Client: This site mixes exposed aromatic rings with charged side chains, so a binder has to cover greasy surfaces while still accommodating the charges. The target is a GNAT family N-acetyltransferase from Paenibacillus.

The target sequence is MALQFTTLAEWDSEAWRAVEPIFDEAFPPSGRKTSRMIRKIVDTDAGWLHIGAEDGEAVAMAVTGKLPELRSLLIDYVAVRSAARSRGIGRRMAEFLAEEARRLGFDGLVIEIEAEETPSNESRERFWTSLGFRRTEYVHRYRWVPETYRALYMELGGKGAAALPHDGEALFRGITGFHGKIWRD

The starting 70-residue minibinder is DDEFYARRIAEFFRGLKEAGIEIDSLSELDRSGLEAFARAGVSEEEAREFFDSLDDDDLTSLEKLRRRLQ

Predicted complex (target, then binder):
Amino acid sequence: MALQFTTLAEWDSEAWRAVEPIFDEAFPPSGRKTSRMIRKIVDTDAGWLHIGAEDGEAVAMAVTGKLPELRSLLIDYVAVRSAARSRGIGRRMAEFLAEEARRLGFDGLVIEIEAEETPSNESRERFWTSLGFRRTEYVHRYRWVPETYRALYMELGGKGAAALPHDGEALFRGITGFHGKIWRD
Amino acid sequence: DDEFYARRIAEFFRGLKEAGIEIDSLSELDRSGLEAFARAGVSEEEAREFFDSLDDDDLTSLEKLRRRLQ
Repeated sequence: MALQFTTLAEWDSEAWRAVEPIFDEAFPPSGRKTSRMIRKIVDTDAGWLHIGAEDGEAVAMAVTGKLPELRSLLIDYVAVRSAARSRGIGRRMAEFLAEEARRLGFDGLVIEIEAEETPSNESRERFWTSLGFRRTEYVHRYRWVPETYRALYMELGGKGAAALPHDGEALFRGITGFHGKIWRD
Repeated sequence: DDEFYARRIAEFFRGLKEAGIEIDSLSELDRSGLEAFARAGVSEEEAREFFDSLDDDDLTSLEKLRRRLQ
């Protein structure tokens, strides 16, 4: 099976049409960034759209955002087509994103996950930590929702790269700065 | 009062979902939100002050709220 991952250099409507059903399946449209917001991320060079394809057919997608003050890349969304799940494609996408972030000169990867200790959330955390992400202690509380969040990070740098802050508060300032930027534009 | 605004925002997003309307920028939120808040009995002045006060953390919170209302 020829599984290939690609980072789109610019917006490609045909590519978006291929991955949008995968995105919608994993993240209901009324509960995630709109297609126009995703395009804005790409068009303003605020981040990237990534595609996983198996034998030329889209099976996975990801959206990333730049965190410039942290010289890091935020993983905003990762989705795998439901018929293609449980075949390690999500893990391979995450590995690809780490290699892309290194190639593009970033010092780290960042993700936010729900902090409540439920089986589902713990499974999600284990997925990321098994890839080399580290847990931060800071628990962030957003204003209008009861669930809390924690940042996970992975250092990508070789010699000379700045260390990522271990301070989850600093990671969340970057995370919220990205999301706020996309709303404001 | 945060609880008051949380209820108003939640009602707003539920209404948008029911109408099949997507809001994807602060300027659209400001414009459409004023109308939705008016339907919920919130004065234009109060609604405008609310939307004008939102910082990055607040805007991210709107995203989490939208996701939660699924």

Consultant: All the structures and binding outcomes here are computed predictions, not measurements. Each variant is compared with the baseline, the best design up to that point, and edits always refer to binder residues.

Client: Would Glu63Phe, in helix 4, be preferred over the baseline?

Consultant: No, the baseline is predicted to bind better. Glu63 forms a salt bridge with target Lys33 and a hydrogen bond with Trp183. Phenylalanine packs against both, plus Arg32 and Met37, but apparently that cannot repay the lost polar bonds.

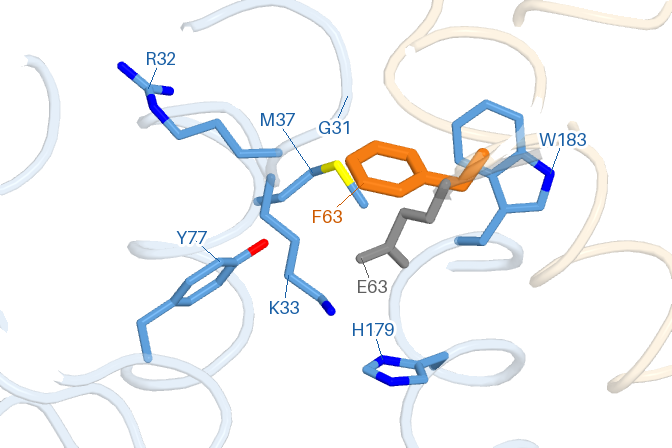
Glu63Phe near target Lys33, Met37 and Trp183, with the old side chain gray, the new one orange and target residues blue. In every panel, a dashed line is a polar contact in that particular model; a bond that most other predictions lack is treated as absent in the text.

Client: Predict the consequence of Leu34Ile, in helix 2.

Consultant: Probably stronger engagement, so it joins the baseline. Neither side chain steadily touches the target, and contacts leave the gain unexplained.

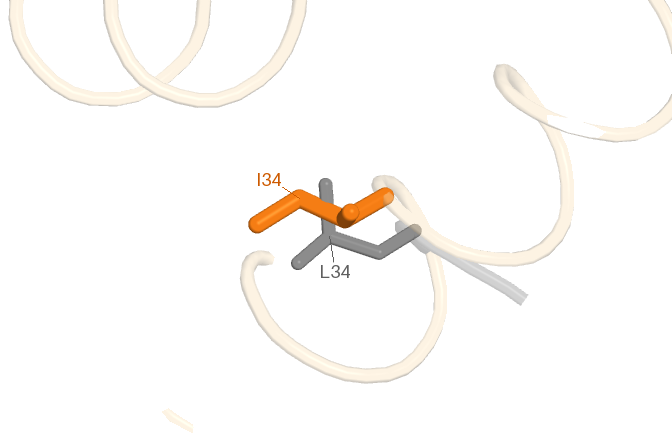
Leu34Ile, with no target residue close enough to draw.

Client: Does a variant with Ala6Val in helix 1, plus Leu62Tyr and Glu63Ile in helix 4, at least match the baseline?

Consultant: No, it is predicted to fall far short. Val6 and Tyr62 keep touching target Trp144 and add Arg143 and Trp183, respectively. However, Ile63 cannot pair with target Lys33, and binder Asp2 loses its salt bridge to Arg143. Lost charge pairing may matter, though no edit is isolated.

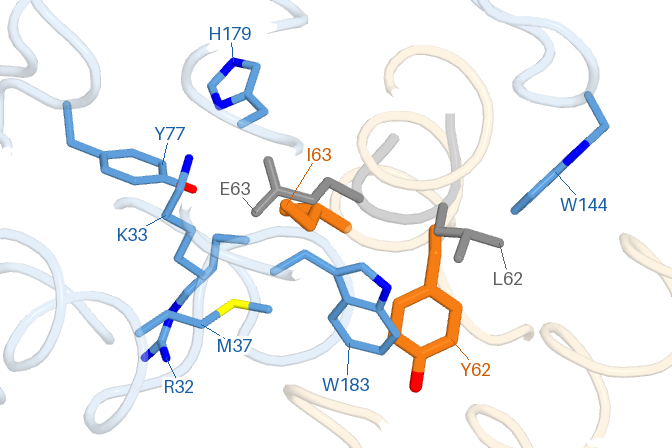
Glu63Ile and Leu62Tyr near target Lys33, Trp144 and Trp183.

Client: Does Arg68Ile, late in helix 4, strengthen the hold?

Consultant: No, predicted binding stays roughly where it was, and Arg68 remains. Isoleucine gives up the salt bridge to target Glu147, keeps touching Pro146 and adds Val145. Either the bridge is worth little or the packing compensates.

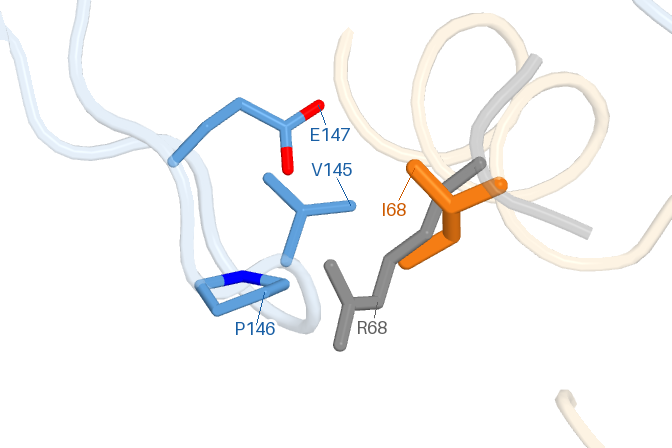
Arg68Ile beside target Val145, Pro146 and Glu147.

Client: Would Phe50Lys, in helix 3, make the binder better?

Consultant: Probably not; it looks worse. Phe50 rests against target Trp144. Lysine loses that contact and puts a positive charge near target Arg143, both plausible costs.

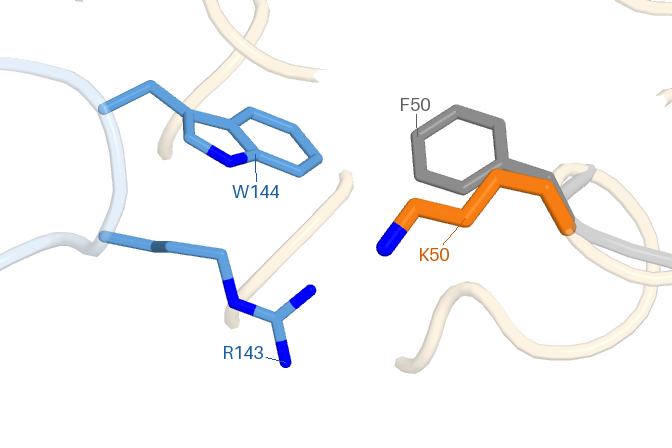
Phe50Lys near target Arg143 and Trp144.

Client: What does Phe50Trp do to the strength of the complex?

Consultant: It greatly weakens it, in the prediction. Tryptophan loses target Trp144 and only grazes Arg143, while binder Ile9 also comes away from Trp144. The larger ring may not fit, suggesting that size matters here as well as aromatic character.

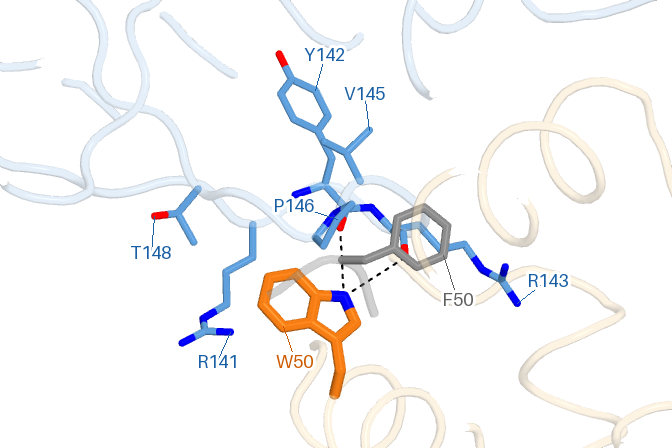
Phe50Trp, with the old binder laid onto the new pose, near target Tyr142, Arg143 and Val145.

Client: Would Glu63Phe be preferred now that the baseline carries Ile34?

Consultant: No, the baseline is again expected to bind better. The ring contacts target Lys33, Met37, His179 and Trp183, but the Lys33 salt bridge is gone. A carboxylate seems to suit this spot better than added packing does.

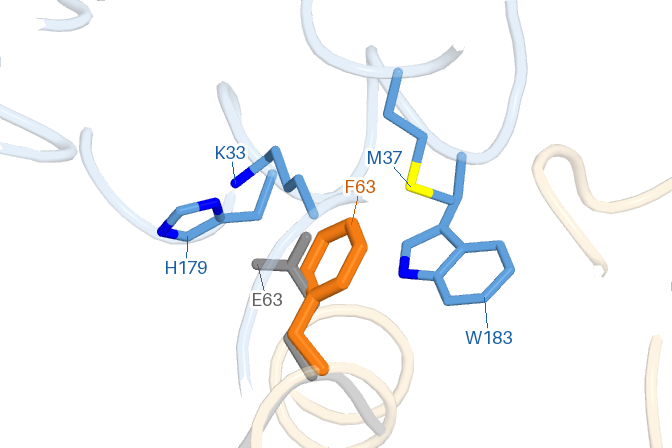
Glu63Phe among target Lys33, Met37, His179 and Trp183.

Client: Predict the consequence of Leu59Asp, in helix 4.

Consultant: Probably weaker engagement. Leu59 packs against target Gly180, Trp183 and Arg184. Aspartate keeps the backbone hydrogen bond to Trp183 and gains a salt bridge to Arg184, but loses the packing. Nonpolar coverage appears more valuable here than a charge pair.

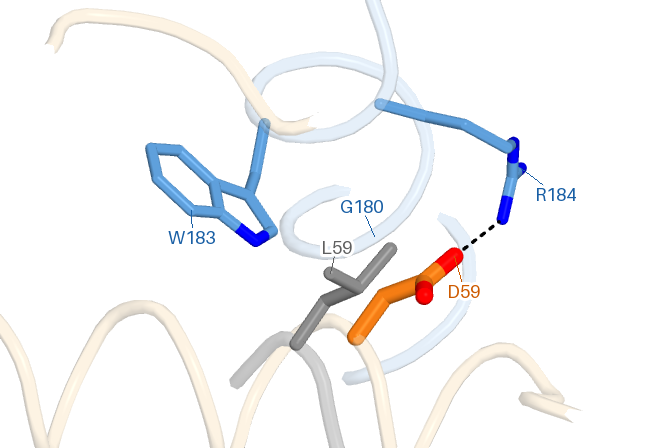
Leu59Asp beside target Gly180, Trp183 and Arg184.

Client: I need something at least as good as the baseline. Does Ser61Phe, in helix 4, clear that bar?

Consultant: No, it misses by a wide predicted margin. Ser61 hydrogen-bonds to the backbone of target Arg143 and lies against Trp144. Phenylalanine touches both and Val145 but loses the bond, and binder Leu62 leaves Trp144. The position probably needs something small and polar.

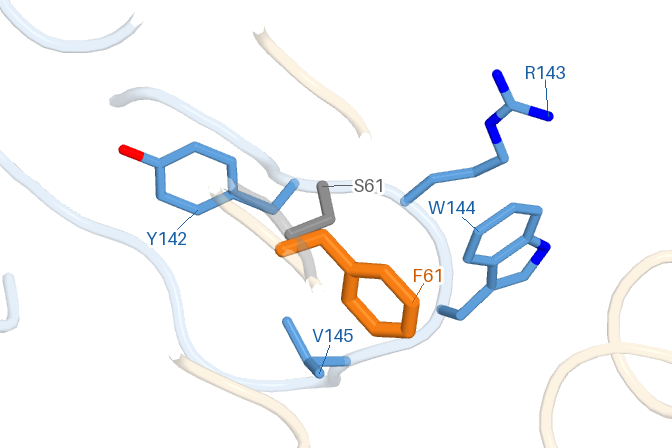
Ser61Phe against target Tyr142, Arg143, Trp144 and Val145.

Client: Does Ser32Ala, in helix 2, strengthen the hold?

Consultant: Yes, it strengthens predicted binding and is carried forward. Neither residue has a lasting target contact. Alanine favors helices more than serine does, so it may steady the binder, but that is an inference.

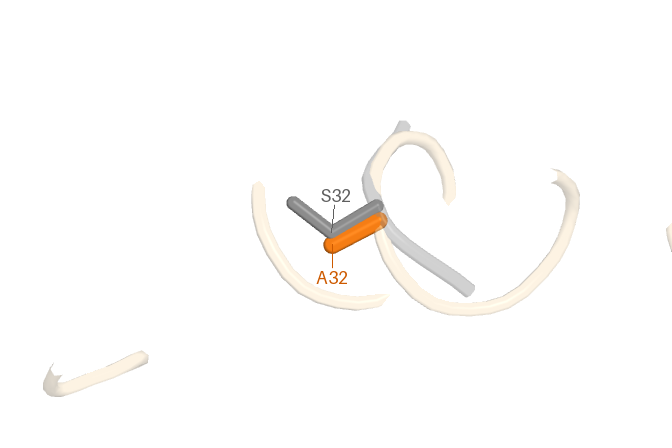
Ser32Ala, with no target residue near enough to show.

Client: Would Ser27Asn in helix 2, with Asp57Gln and Asp58Gln in helix 4, make the binder better?

Consultant: Probably not; it looks much worse. Position 27 loses its hydrogen bond to target Asp185, position 57 its hydrogen bond to His140, and position 58 its salt bridge to Arg143. Staying polar does not preserve these interactions, perhaps because reach or charge changes. The blame cannot be divided.

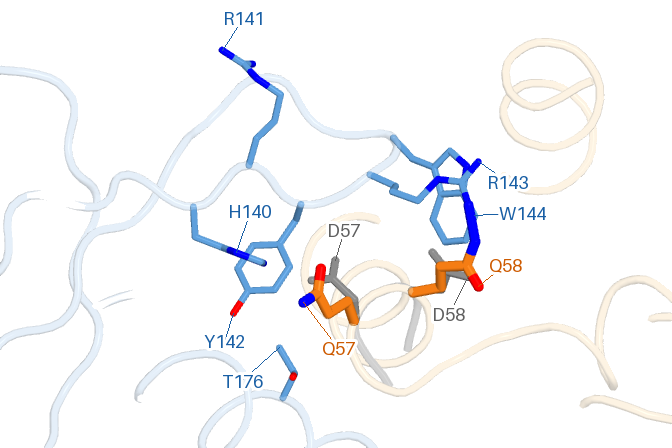
Asp57Gln and Asp58Gln near target His140, Tyr142, Arg143 and Trp144.

Client: What does Asp30Glu, in helix 2, do to the complex's strength?

Consultant: Nothing notable is predicted, so it is not kept. Neither acid steadily contacts the target. Binder Glu28 loses its salt bridge to target Arg36 without an evident net cost.

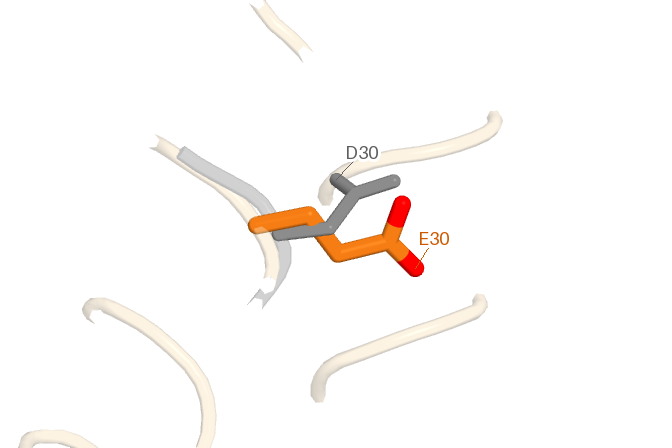
Asp30Glu, with no target residue within drawing range.

Client: Would Asp2Leu in helix 1, with Lys64Gln and Arg66Trp in helix 4, be preferred over the baseline?

Consultant: No, the baseline is predicted to bind far better. Asp2's salt bridge to target Arg143 disappears, as does Lys64's to Glu112, although Gln64 hydrogen-bonds to Tyr149. Trp66 loses target Trp183 and only brushes Ser30. Binder Ile9, Phe50 and Leu54 also leave Trp144, so the damage is widespread and cannot be pinned on one edit.

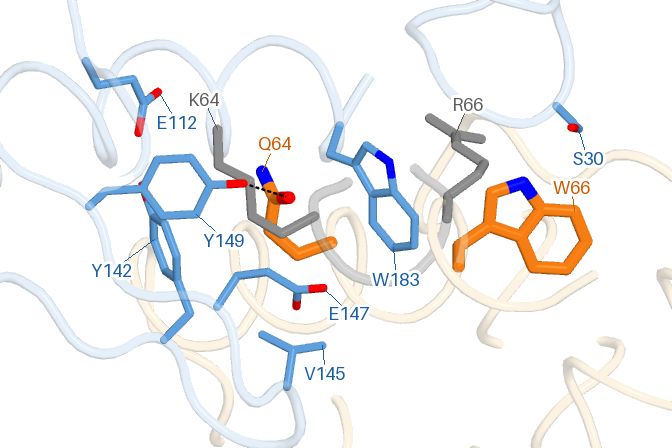
Lys64Gln and Arg66Trp near target Ser30, Glu112, Tyr149 and Trp183.

Client: Predict the consequence of Leu16Ala, in helix 1.

Consultant: Probably no change in engagement, and the baseline stands. Neither residue makes steady target contact. Neighboring Lys17 now touches target Ser30, to no clear benefit.

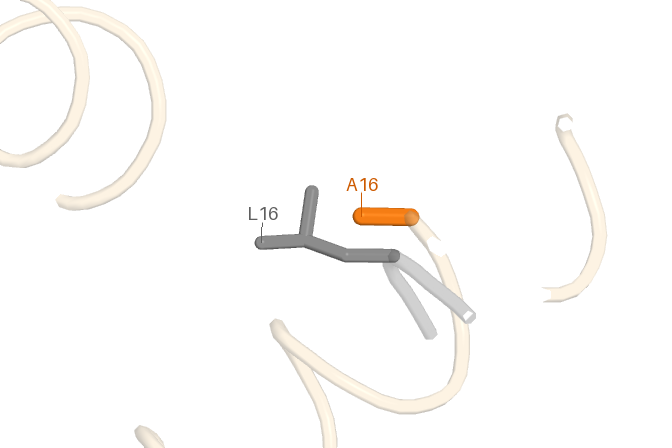
Leu16Ala, with no target residue close enough to appear.

Client: Does combining Asp57Ala, Glu63Ser and Lys64Val, all in helix 4, at least match the baseline?

Consultant: No, it is predicted to fall far below it, and no reliable bound arrangement emerges. The original residues bond with target His140, with Lys33 and His179, and with Glu112, respectively. Removing these polar anchors together may explain the result, but the new contacts are unknown.

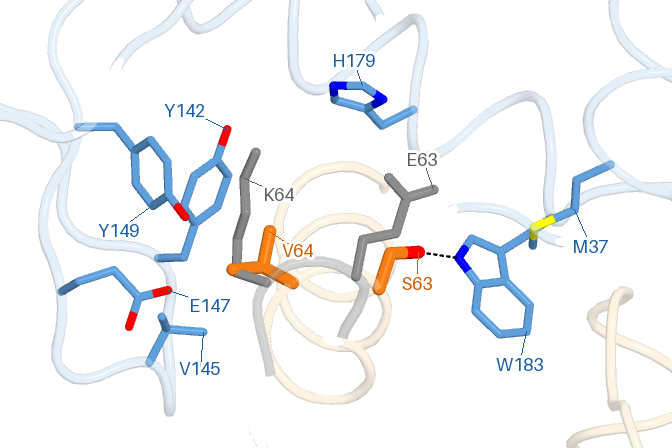
Lys64Val and Glu63Ser near target Tyr142, Tyr149, His179 and Trp183.

Client: Does Glu28Ala in helix 2, with Leu62Val and Glu63Met in helix 4, strengthen the hold?

Consultant: No, predicted binding gets much weaker. Val62 still touches target Trp144 and Trp183, and Met63 keeps glutamate's packing. But the salt bridges to target Arg36 and Lys33 go, along with the hydrogen bond to His179. This fits a preference for glutamate at 63, although the other edits may contribute.

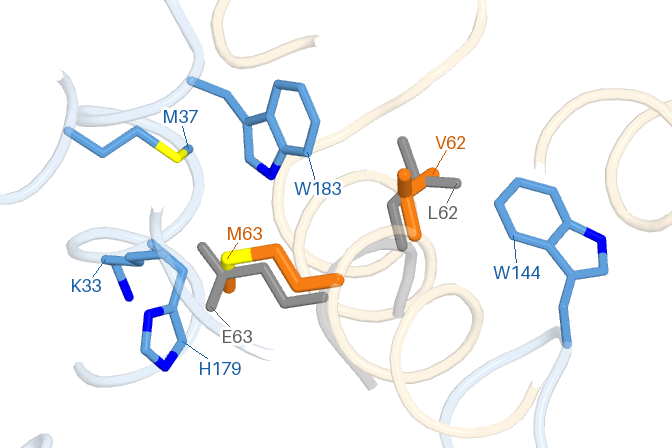
Glu63Met and Leu62Val near target Lys33, Trp144, His179 and Trp183.

Client: Would Ile9Leu and Leu16Ala in helix 1, with Asp30Glu in helix 2, make the binder better?

Consultant: Probably, yes, and all three are kept. Leu9 packs against target Trp144 as isoleucine did, while positions 16 and 30 still lack steady target contact. Those two edits looked neutral separately, which hints at a better fit for leucine at 9. Ile9Leu is never tested alone, however, so the gain belongs to the combination.

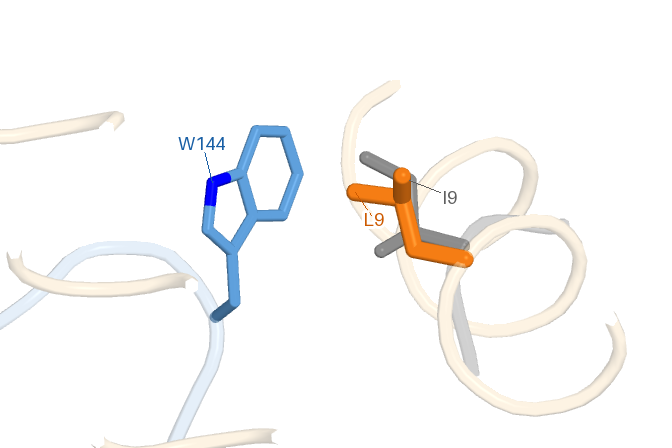
Ile9Leu beside target Trp144.

Client: Which design is best overall?

Consultant: That last variant, carrying Ile9Leu, Leu16Ala, Asp30Glu, Ser32Ala and Leu34Ile. It is predicted to bind far better than the starting design, with a confidently modelled interface.

Its sequence is DDEFYARRLAEFFRGAKEAGIEIDSLSELERAGIEAFARAGVSEEEAREFFDSLDDDDLTSLEKLRRRLQ

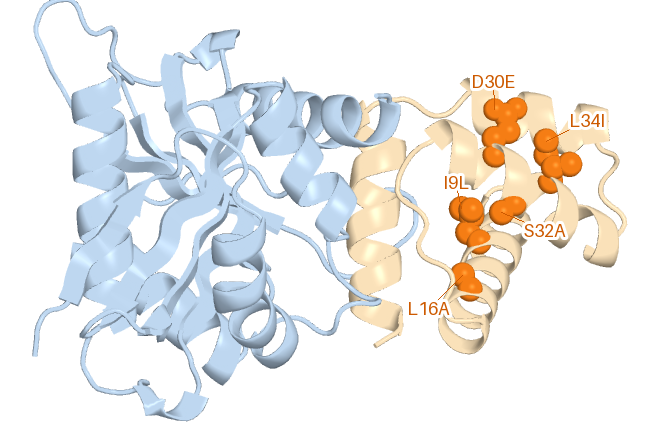
The final complex, with the target pale blue, the binder pale orange and side chains that differ from the start as orange spheres.

Client: What does this target want from a binder?

Consultant: The predictions favor nonpolar cover for its exposed tryptophans, with well-placed polar partners nearby. Binder Ala6, Leu9, Phe50, Leu54 and Leu62 gather around target Trp144, while Leu59 and Leu62 lie against Trp183.

Helix 4 carries most of the interface. Single edits support leucine at 59, a small hydrogen-bonding serine at 61, and glutamate at 63 facing target Lys33. Combined edits suggest, less firmly, keeping Asp57 for target His140, Asp2 and Asp58 for Arg143, and Lys64 for Glu112. Position 68 accepts either arginine or isoleucine.

The predicted gains come from modest substitutions, mostly away from the target, that leave this core intact. The changes to avoid are charge at 59, lysine or tryptophan at 50, bulk at 61, and nonpolar replacements for Glu63.